Side-chain changes in a minibinder designed against a DUF7684 family protein

Target sequence: MKVSYLHLPAGGEVPAVGPNEPFKAIVVAEQAVDQDWRAAVSRWLVSTGCLYMMAWGVECASWDDSVDWACLHARDFADLADYENLVMTTWHEQEALAEAFWFAGHCAHHPAVALNTTLIVHISSDERREELLRLYDEAQRD

Starting binder sequence: REREMSKKTAAKLKTPEAIEAFNIVYDYLVERGEDPEAFFEGHSADFIVQVGKLAVMVEQAEEERERRNR

Folding the sequences together gives this model.
Amino acid sequence: MKVSYLHLPAGGEVPAVGPNEPFKAIVVAEQAVDQDWRAAVSRWLVSTGCLYMMAWGVECASWDDSVDWACLHARDFADLADYENLVMTTWHEQEALAEAFWFAGHCAHHPAVALNTTLIVHISSDERREELLRLYDEAQRD
Amino acid sequence: REREMSKKTAAKLKTPEAIEAFNIVYDYLVERGEDPEAFFEGHSADFIVQVGKLAVMVEQAEEERERRNR
Repeated sequence: MKVSYLHLPAGGEVPAVGPNEPFKAIVVAEQAVDQDWRAAVSRWLVSTGCLYMMAWGVECASWDDSVDWACLHARDFADLADYENLVMTTWHEQEALAEAFWFAGHCAHHPAVALNTTLIVHISSDERREELLRLYDEAQRD
Repeated sequence: REREMSKKTAAKLKTPEAIEAFNIVYDYLVERGEDPEAFFEGHSADFIVQVGKLAVMVEQAEEERERRNR
């Protein structure tokens, strides 16, 4: 079980490379972002192997919708018959971030693929790698 | 297991869109000659809702495309 952190300021350069295996993503959104940039990040997540995305924070429902659209675009809108490779999405309103982190570690299961890597995508002006990784670890201890 | 049924997850499952998603998945499977009950028994509620949500979005995209072409 592995947890990584990516700092991605609003409007920043979207990475070309992701985790080298199927993964869960937790989008921790602390900034409002442009819709087209959110779509670009969402396409990056799907194209690099994200199979479960959990959104928390600013406009988290919009992040949920954006990843769903990215999944449909990747499938060319037509092939829902392969249900086992769909990207799962949730958004977490009116919860502490620790609750969303707990959900990611205990509840976020994909029906077809074991997901042993979690990427925290931190949408923020300031990088807070050590703080968020500590919070994630603490959240797993109940 | 109770934490798996967070208030947000339960609220997501209660929306009219989620209820419509169940009906759309049912109709989709029937049209393909498949058994909806077997599918619903073989998959979690969360997975079924996700498939239905995506099916609704596909229909919305088709309606938007038709509207632009008029």

The target is a DUF7684 family protein from Brevundimonas, possibly a single domain of it. The site comprises an acidic helix bearing Asp64, Asp68, Trp69 and Leu72, a looping stretch with a short helical turn from Phe77 to Val87, the strand holding Met88 and Thr89, and nearby Pro111. The 70-residue binder starts with its fourth helix along this surface, while its second and third helices reach target Leu80 and Tyr83. All structures and outcomes here come from computational prediction, and none from experiment. Each variant is made from, and compared with, the best design so far, called the template.

With valine in place of binder Arg3, the first variant ranks about level with the template. Neither side chain keeps a steady contact from this loop at the start of the chain, so the loss of a positive charge here seems immaterial. Arg3 stays.

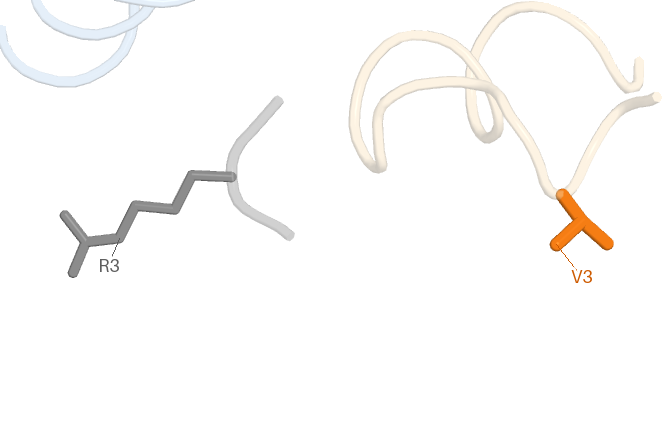
Valine in place of Arg3, with the old binder laid onto the new pose and no target residue near enough to draw; close-ups show the old side chain in gray, the new one in orange and target residues in blue. Throughout, dashed lines are the polar contacts of just the one model drawn; the text counts only contacts that most of the models share.

Leucine in place of Lys12, together with proline in place of Val51, gives a far poorer predicted binder, and both are discarded. Lys12, in the first helix, has no lasting contact with the target, whereas Val51, in the fourth, rests against target Tyr83. The variant cannot be placed reliably on the target. Proline lacks a backbone hydrogen-bond donor and may disrupt the main interface helix, although the mutations are not tested separately.

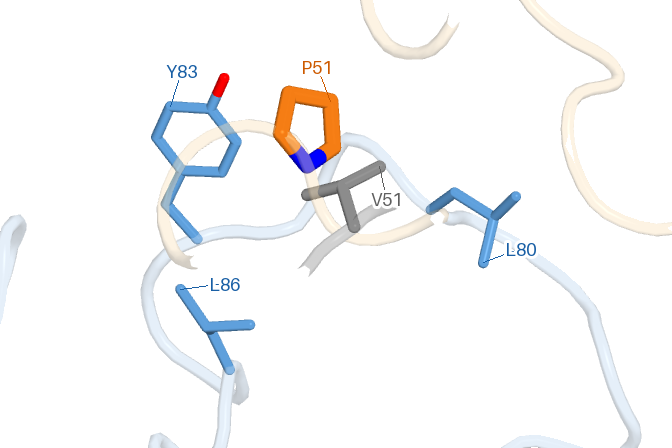
Proline in place of Val51, with target Leu80, Tyr83 and Leu86.

A variant carrying tyrosine in place of Phe39 and histidine in place of Phe47 ranks far worse and is dropped. In the template both phenylalanines lie against target Tyr83, and Phe47 also meets Met88 and Pro111. After the change, the prediction finds no dependable binding arrangement. Both replacements add polarity to a largely nonpolar contact, but this pair alone cannot show which matters.

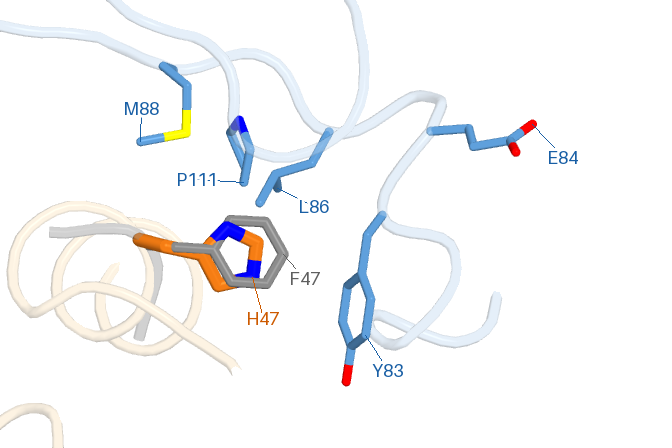
Histidine in place of Phe47, with target Tyr83, Glu84, Leu86, Met88 and Pro111.

Phenylalanine in place of Asn23 makes a better predicted binder, which becomes the template. Neither residue at this second-helix position holds a contact with the target, so the contacts do not explain the gain; an effect on the binder's own fold is possible. Elsewhere, binder Glu34 now sits close to target Asp79, a pairing of like charges that would ordinarily be unfavorable.

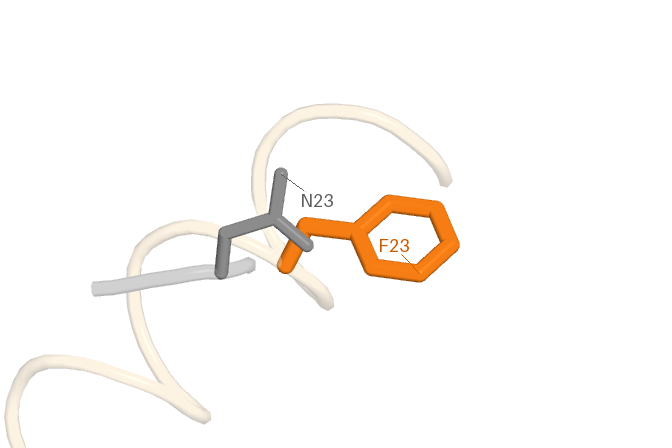
Phenylalanine in place of Asn23, with no target residue near enough to draw.

When leucine is put in place of Ala61, the design ranks worse, and alanine is retained. Ala61, toward the far end of the fourth helix, touches target Phe77, and leucine reaches both Phe77 and Trp69. The extra contact brings no benefit, perhaps because the space beside these rings suits only a small side chain.

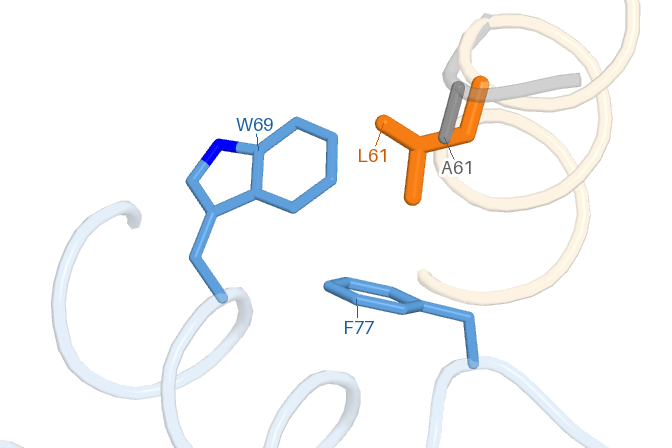
Leucine in place of Ala61, with target Trp69 and Phe77.

Asparagine in place of Lys53 yields a poorer predicted binder and is not kept. From the fourth helix, lysine forms salt bridges with target Asp64 and Asp68 and a hydrogen bond with Thr89. The shorter, neutral asparagine sustains none of these. Their loss may contribute, but so may asparagine's weak tendency to form helices, and this variant cannot distinguish the two.

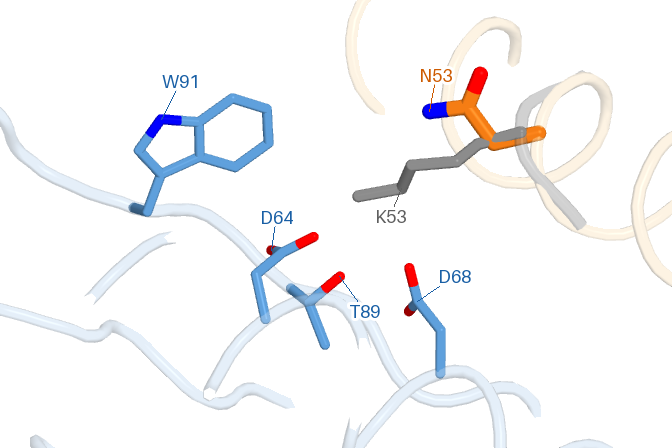
Asparagine in place of Lys53, with target Asp64, Asp68, Thr89 and Trp91.

With arginine in place of Tyr28, the design ranks far worse, so the template is unchanged. The tyrosine, on the second helix, leans against target Leu80. Arginine finds no steady partner despite the acidic residues nearby, and the binder shifts on the target. A flexible, charged side chain appears to be a poor substitute for the aromatic ring here.

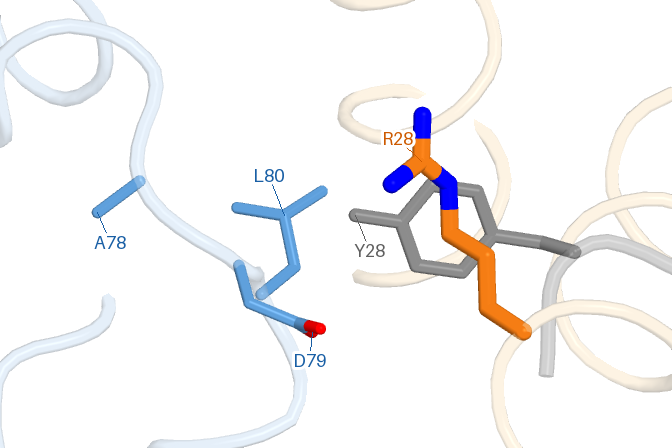
Arginine in place of Tyr28, with target Ala78, Asp79 and Leu80.

Glutamate in place of Asp46 leaves the ranking essentially unchanged and is not adopted. Aspartate at this early position of the fourth helix only grazes target Met88. The longer glutamate lies against Met88 and hydrogen-bonds to target Tyr52, but these contacts at the edge of the site bring no clear predicted advantage.

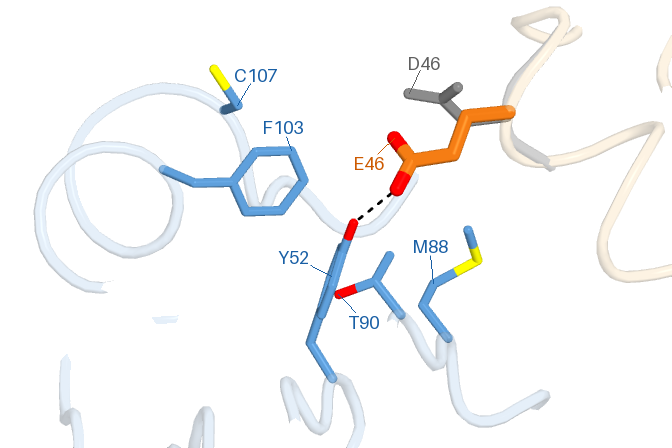
Glutamate in place of Asp46, with target Tyr52, Met88, Thr90, Phe103 and Cys107.

The variant with arginine in place of Glu34 is a better predicted binder and takes over as the template. Glutamate in this binder loop holds a negative charge close to target Asp79. Arginine instead forms salt bridges with Asp79 and Asp82 and lies against Ala81, so the gain plausibly comes from turning repulsion into attraction. Binder Tyr28 also gains a hydrogen bond to Asp79, while binder His43 and Phe47 lose contact with target Tyr83.

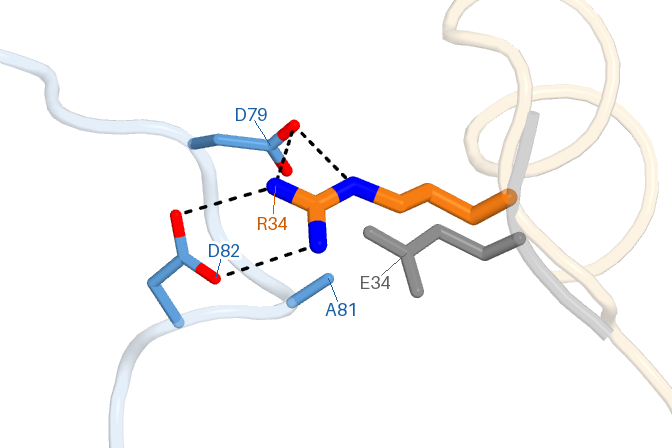
Arginine in place of Glu34, with target Asp79, Ala81 and Asp82.

Combining isoleucine in place of Gln50 with serine in place of Gln60 produces a design that ranks far worse, and neither is carried forward. Both positions are in the fourth helix. Gln50 hydrogen-bonds to target Asp68 and Thr89 and to the backbone of Val87 and Thr89, while resting on Leu86 and Met88; Gln60 merely brushes Trp69. The variant has no reliably predicted position on the target. An isoleucine side chain cannot make hydrogen bonds, so it is the likelier cause, though the pair leaves this unproven.

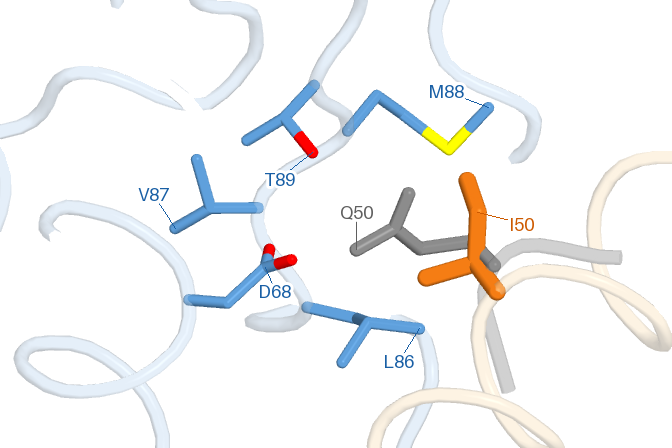
Isoleucine in place of Gln50, with target Asp68, Leu86, Val87, Met88 and Thr89.

Methionine in place of Phe47 ranks about the same as the template, which keeps its phenylalanine. The ring now contacts target Leu86 and Pro111. Methionine meets Tyr83, Met88 and Pro111, and binder His43 regains contact with Tyr83. One set of nonpolar contacts replaces another, suggesting that this position does not need an aromatic ring.

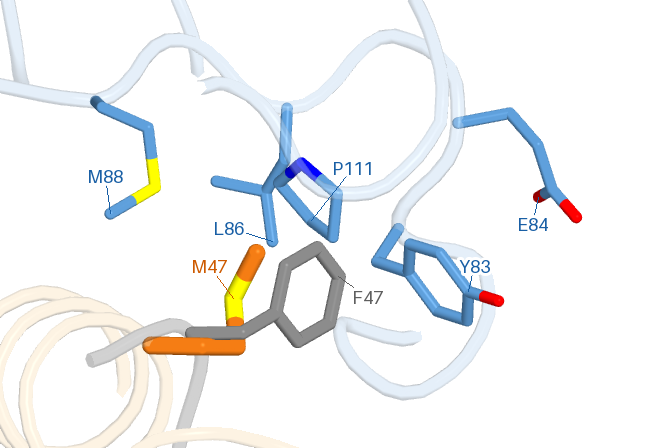
Methionine in place of Phe47, with target Tyr83, Glu84, Leu86, Met88 and Pro111.

Putting leucine in place of Ala55 gives a far poorer predicted binder, and the mutation is set aside. Alanine, midway along the fourth helix, only skims target Leu80, whereas leucine presses against it. Binder Phe47, Lys53 and Val58 gain contacts with target Met88, Asp65 and Phe77, respectively. However, Arg34 leaves target Ala81, Val51 leaves Leu80, and Gln50 loses its hydrogen bond to the Thr89 backbone. The added bulk probably disturbs the seating of the helix around Leu80.

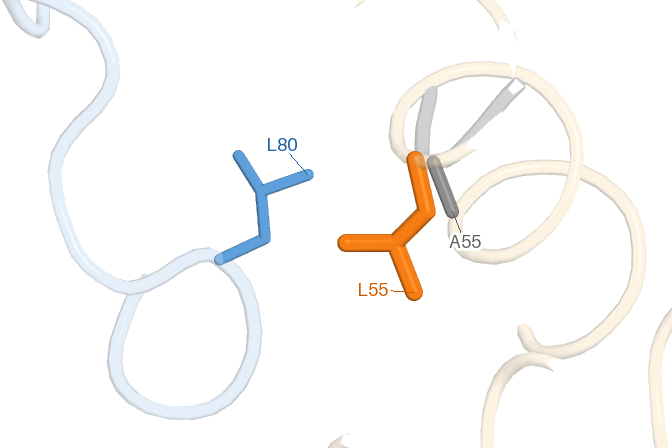
Leucine in place of Ala55, with target Leu80.

Alanine in place of Lys53 is neither a better nor a poorer predicted binder, and lysine remains. The salt bridges to target Asp64 and Asp68 disappear, as do the hydrogen bonds to Thr89 and its backbone, while binder Phe39 gains contact with target Ala81. The lysine's contacts therefore seem dispensable in this template. Asparagine also loses them yet ranks worse, which may reflect alanine's greater suitability for a helix or the different templates used.

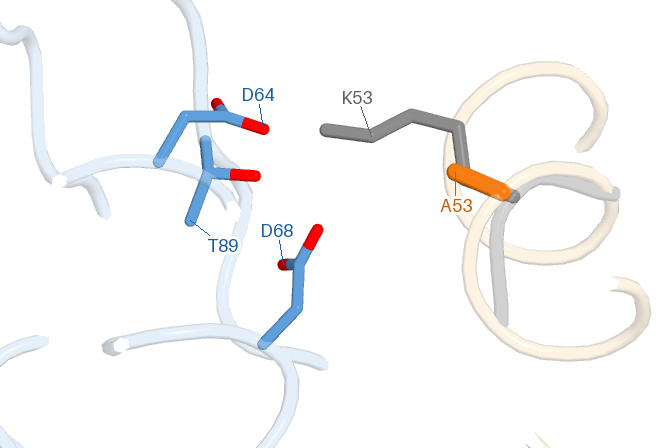
Alanine in place of Lys53, with target Asp64, Asp68 and Thr89.

With glutamine in place of Phe47 and leucine in place of Met57, the design ranks better, and both mutations enter the template. Gln47 keeps the contact with target Pro111 but gives up Leu86. Leu57, further along the fourth helix, meets the same target residues as methionine: Asp68, Trp69 and Leu72. Elsewhere, binder Phe39 settles against target Ala81, and Leu54 against Tyr83. The less flexible leucine may fit its surface better, and glutamine may suit the edge of the interface, but neither mutation can be credited alone.

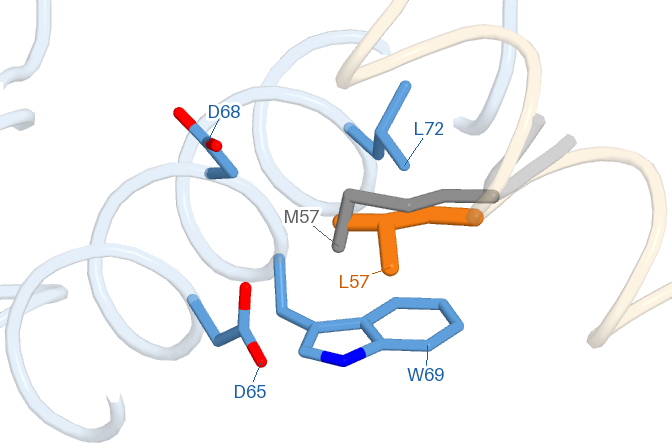
Leucine in place of Met57, with target Asp65, Asp68, Trp69 and Leu72.

Leucine in place of Tyr28 makes a far poorer predicted binder and is rejected. In this template the tyrosine covers target Leu80 and hydrogen-bonds to Asp79 and the Leu80 backbone. With leucine, the model cannot settle on a convincing complex. Since arginine also ranks far worse here, neither a charged nor a simply hydrophobic side chain seems to replace the ring and its hydroxyl.

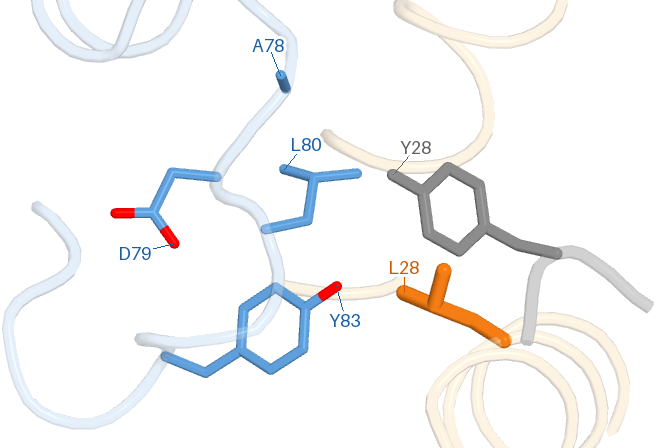
Leucine in place of Tyr28, with target Ala78, Asp79, Leu80 and Tyr83.

The design with phenylalanine in place of Gln50 ranks far worse, so glutamine stays. Its amide hydrogen-bonds to target Asp68, Thr89 and the Thr89 backbone, and the side chain lies along Leu86 and Met88. No trustworthy placement emerges with the bulky, nonpolar ring. This single mutation shows that position 50 is sensitive by itself and, like the isoleucine variant, suggests that these target groups need a polar partner.

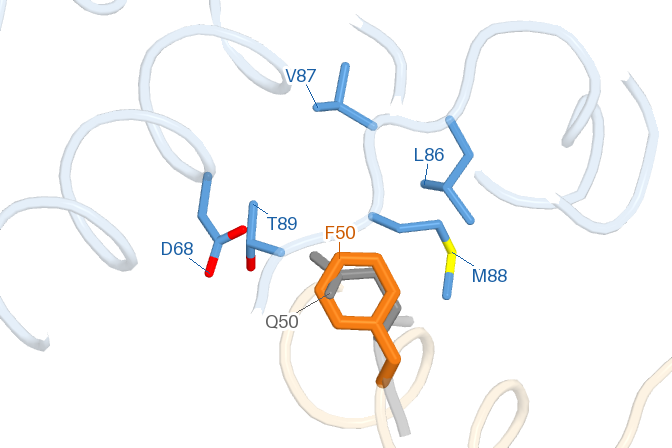
Phenylalanine in place of Gln50, with target Asp68, Leu86, Val87, Met88 and Thr89.

Serine in place of Val58 has little effect on the ranking and is not taken up. Valine, on the fourth helix, rests against target Leu72, whereas the smaller serine makes only glancing contact with Leu72 and Phe77. Binder Tyr28 also loses its hydrogen bond to target Asp79. Neither that bond nor the valine contact appears essential.

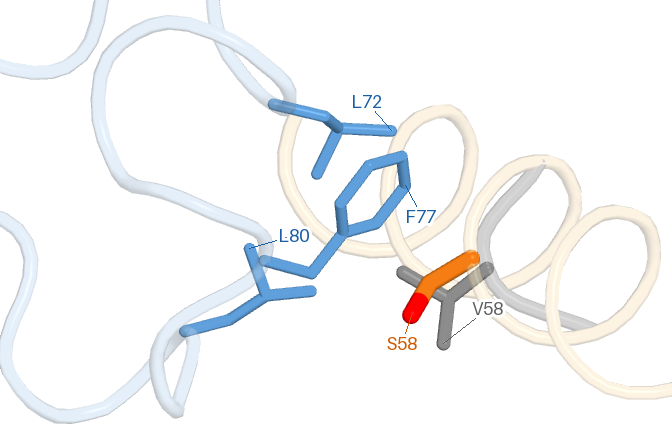
Serine in place of Val58, with target Leu72, Phe77 and Leu80.

Tyrosine in place of Phe39, this time alone, ranks on a par with the template, and phenylalanine is kept. Either ring reaches from the third helix to target Ala81, and the hydroxyl adds no contact. This tolerance points toward histidine at position 47 as the problem in the earlier pair, although the template has changed since then.

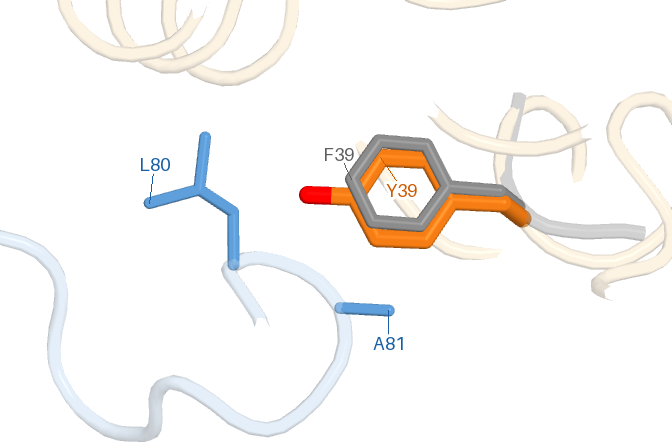
Tyrosine in place of Phe39, with target Leu80 and Ala81.

The best design overall carries phenylalanine in place of Asn23, arginine in place of Glu34, glutamine in place of Phe47 and leucine in place of Met57. It is a far better predicted binder than the starting design, and its interface is modelled with confidence.

Final binder sequence: REREMSKKTAAKLKTPEAIEAFFIVYDYLVERGRDPEAFFEGHSADQIVQVGKLAVLVEQAEEERERRNR

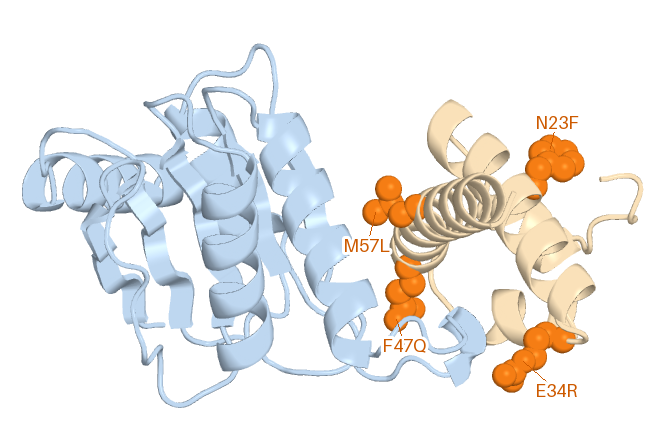
The whole final complex, with the target in pale blue, the binder in pale orange and the side chains that differ from the start as orange spheres.

Against this target, the predictions favor a helix with glutamine at binder position 50, hydrogen-bonding to target Asp68 and Thr89. Nonpolar binder residues Val51, Leu54 and Leu57 follow it along target Leu86, Tyr83, Leu80, Leu72 and Trp69, with small side chains preferred at positions 55 and 61. Beside this helix, they favor tyrosine at binder position 28 against target Leu80, and arginine at position 34 facing target Asp79 and Asp82. Phenylalanine at position 23 helps without an evident contact.

Other binder positions are more forgiving: 39 accepts phenylalanine or tyrosine, 46 either acidic residue, 58 valine or serine, and 53 lysine or alanine, though asparagine there ranks worse. Position 47 accepts methionine, or glutamine alongside Leu57. The predictions disfavor a nonpolar replacement for Gln50, arginine or leucine at position 28, a negative charge beside target Asp79, added bulk at positions 55 and 61, and probably proline within the interface helix.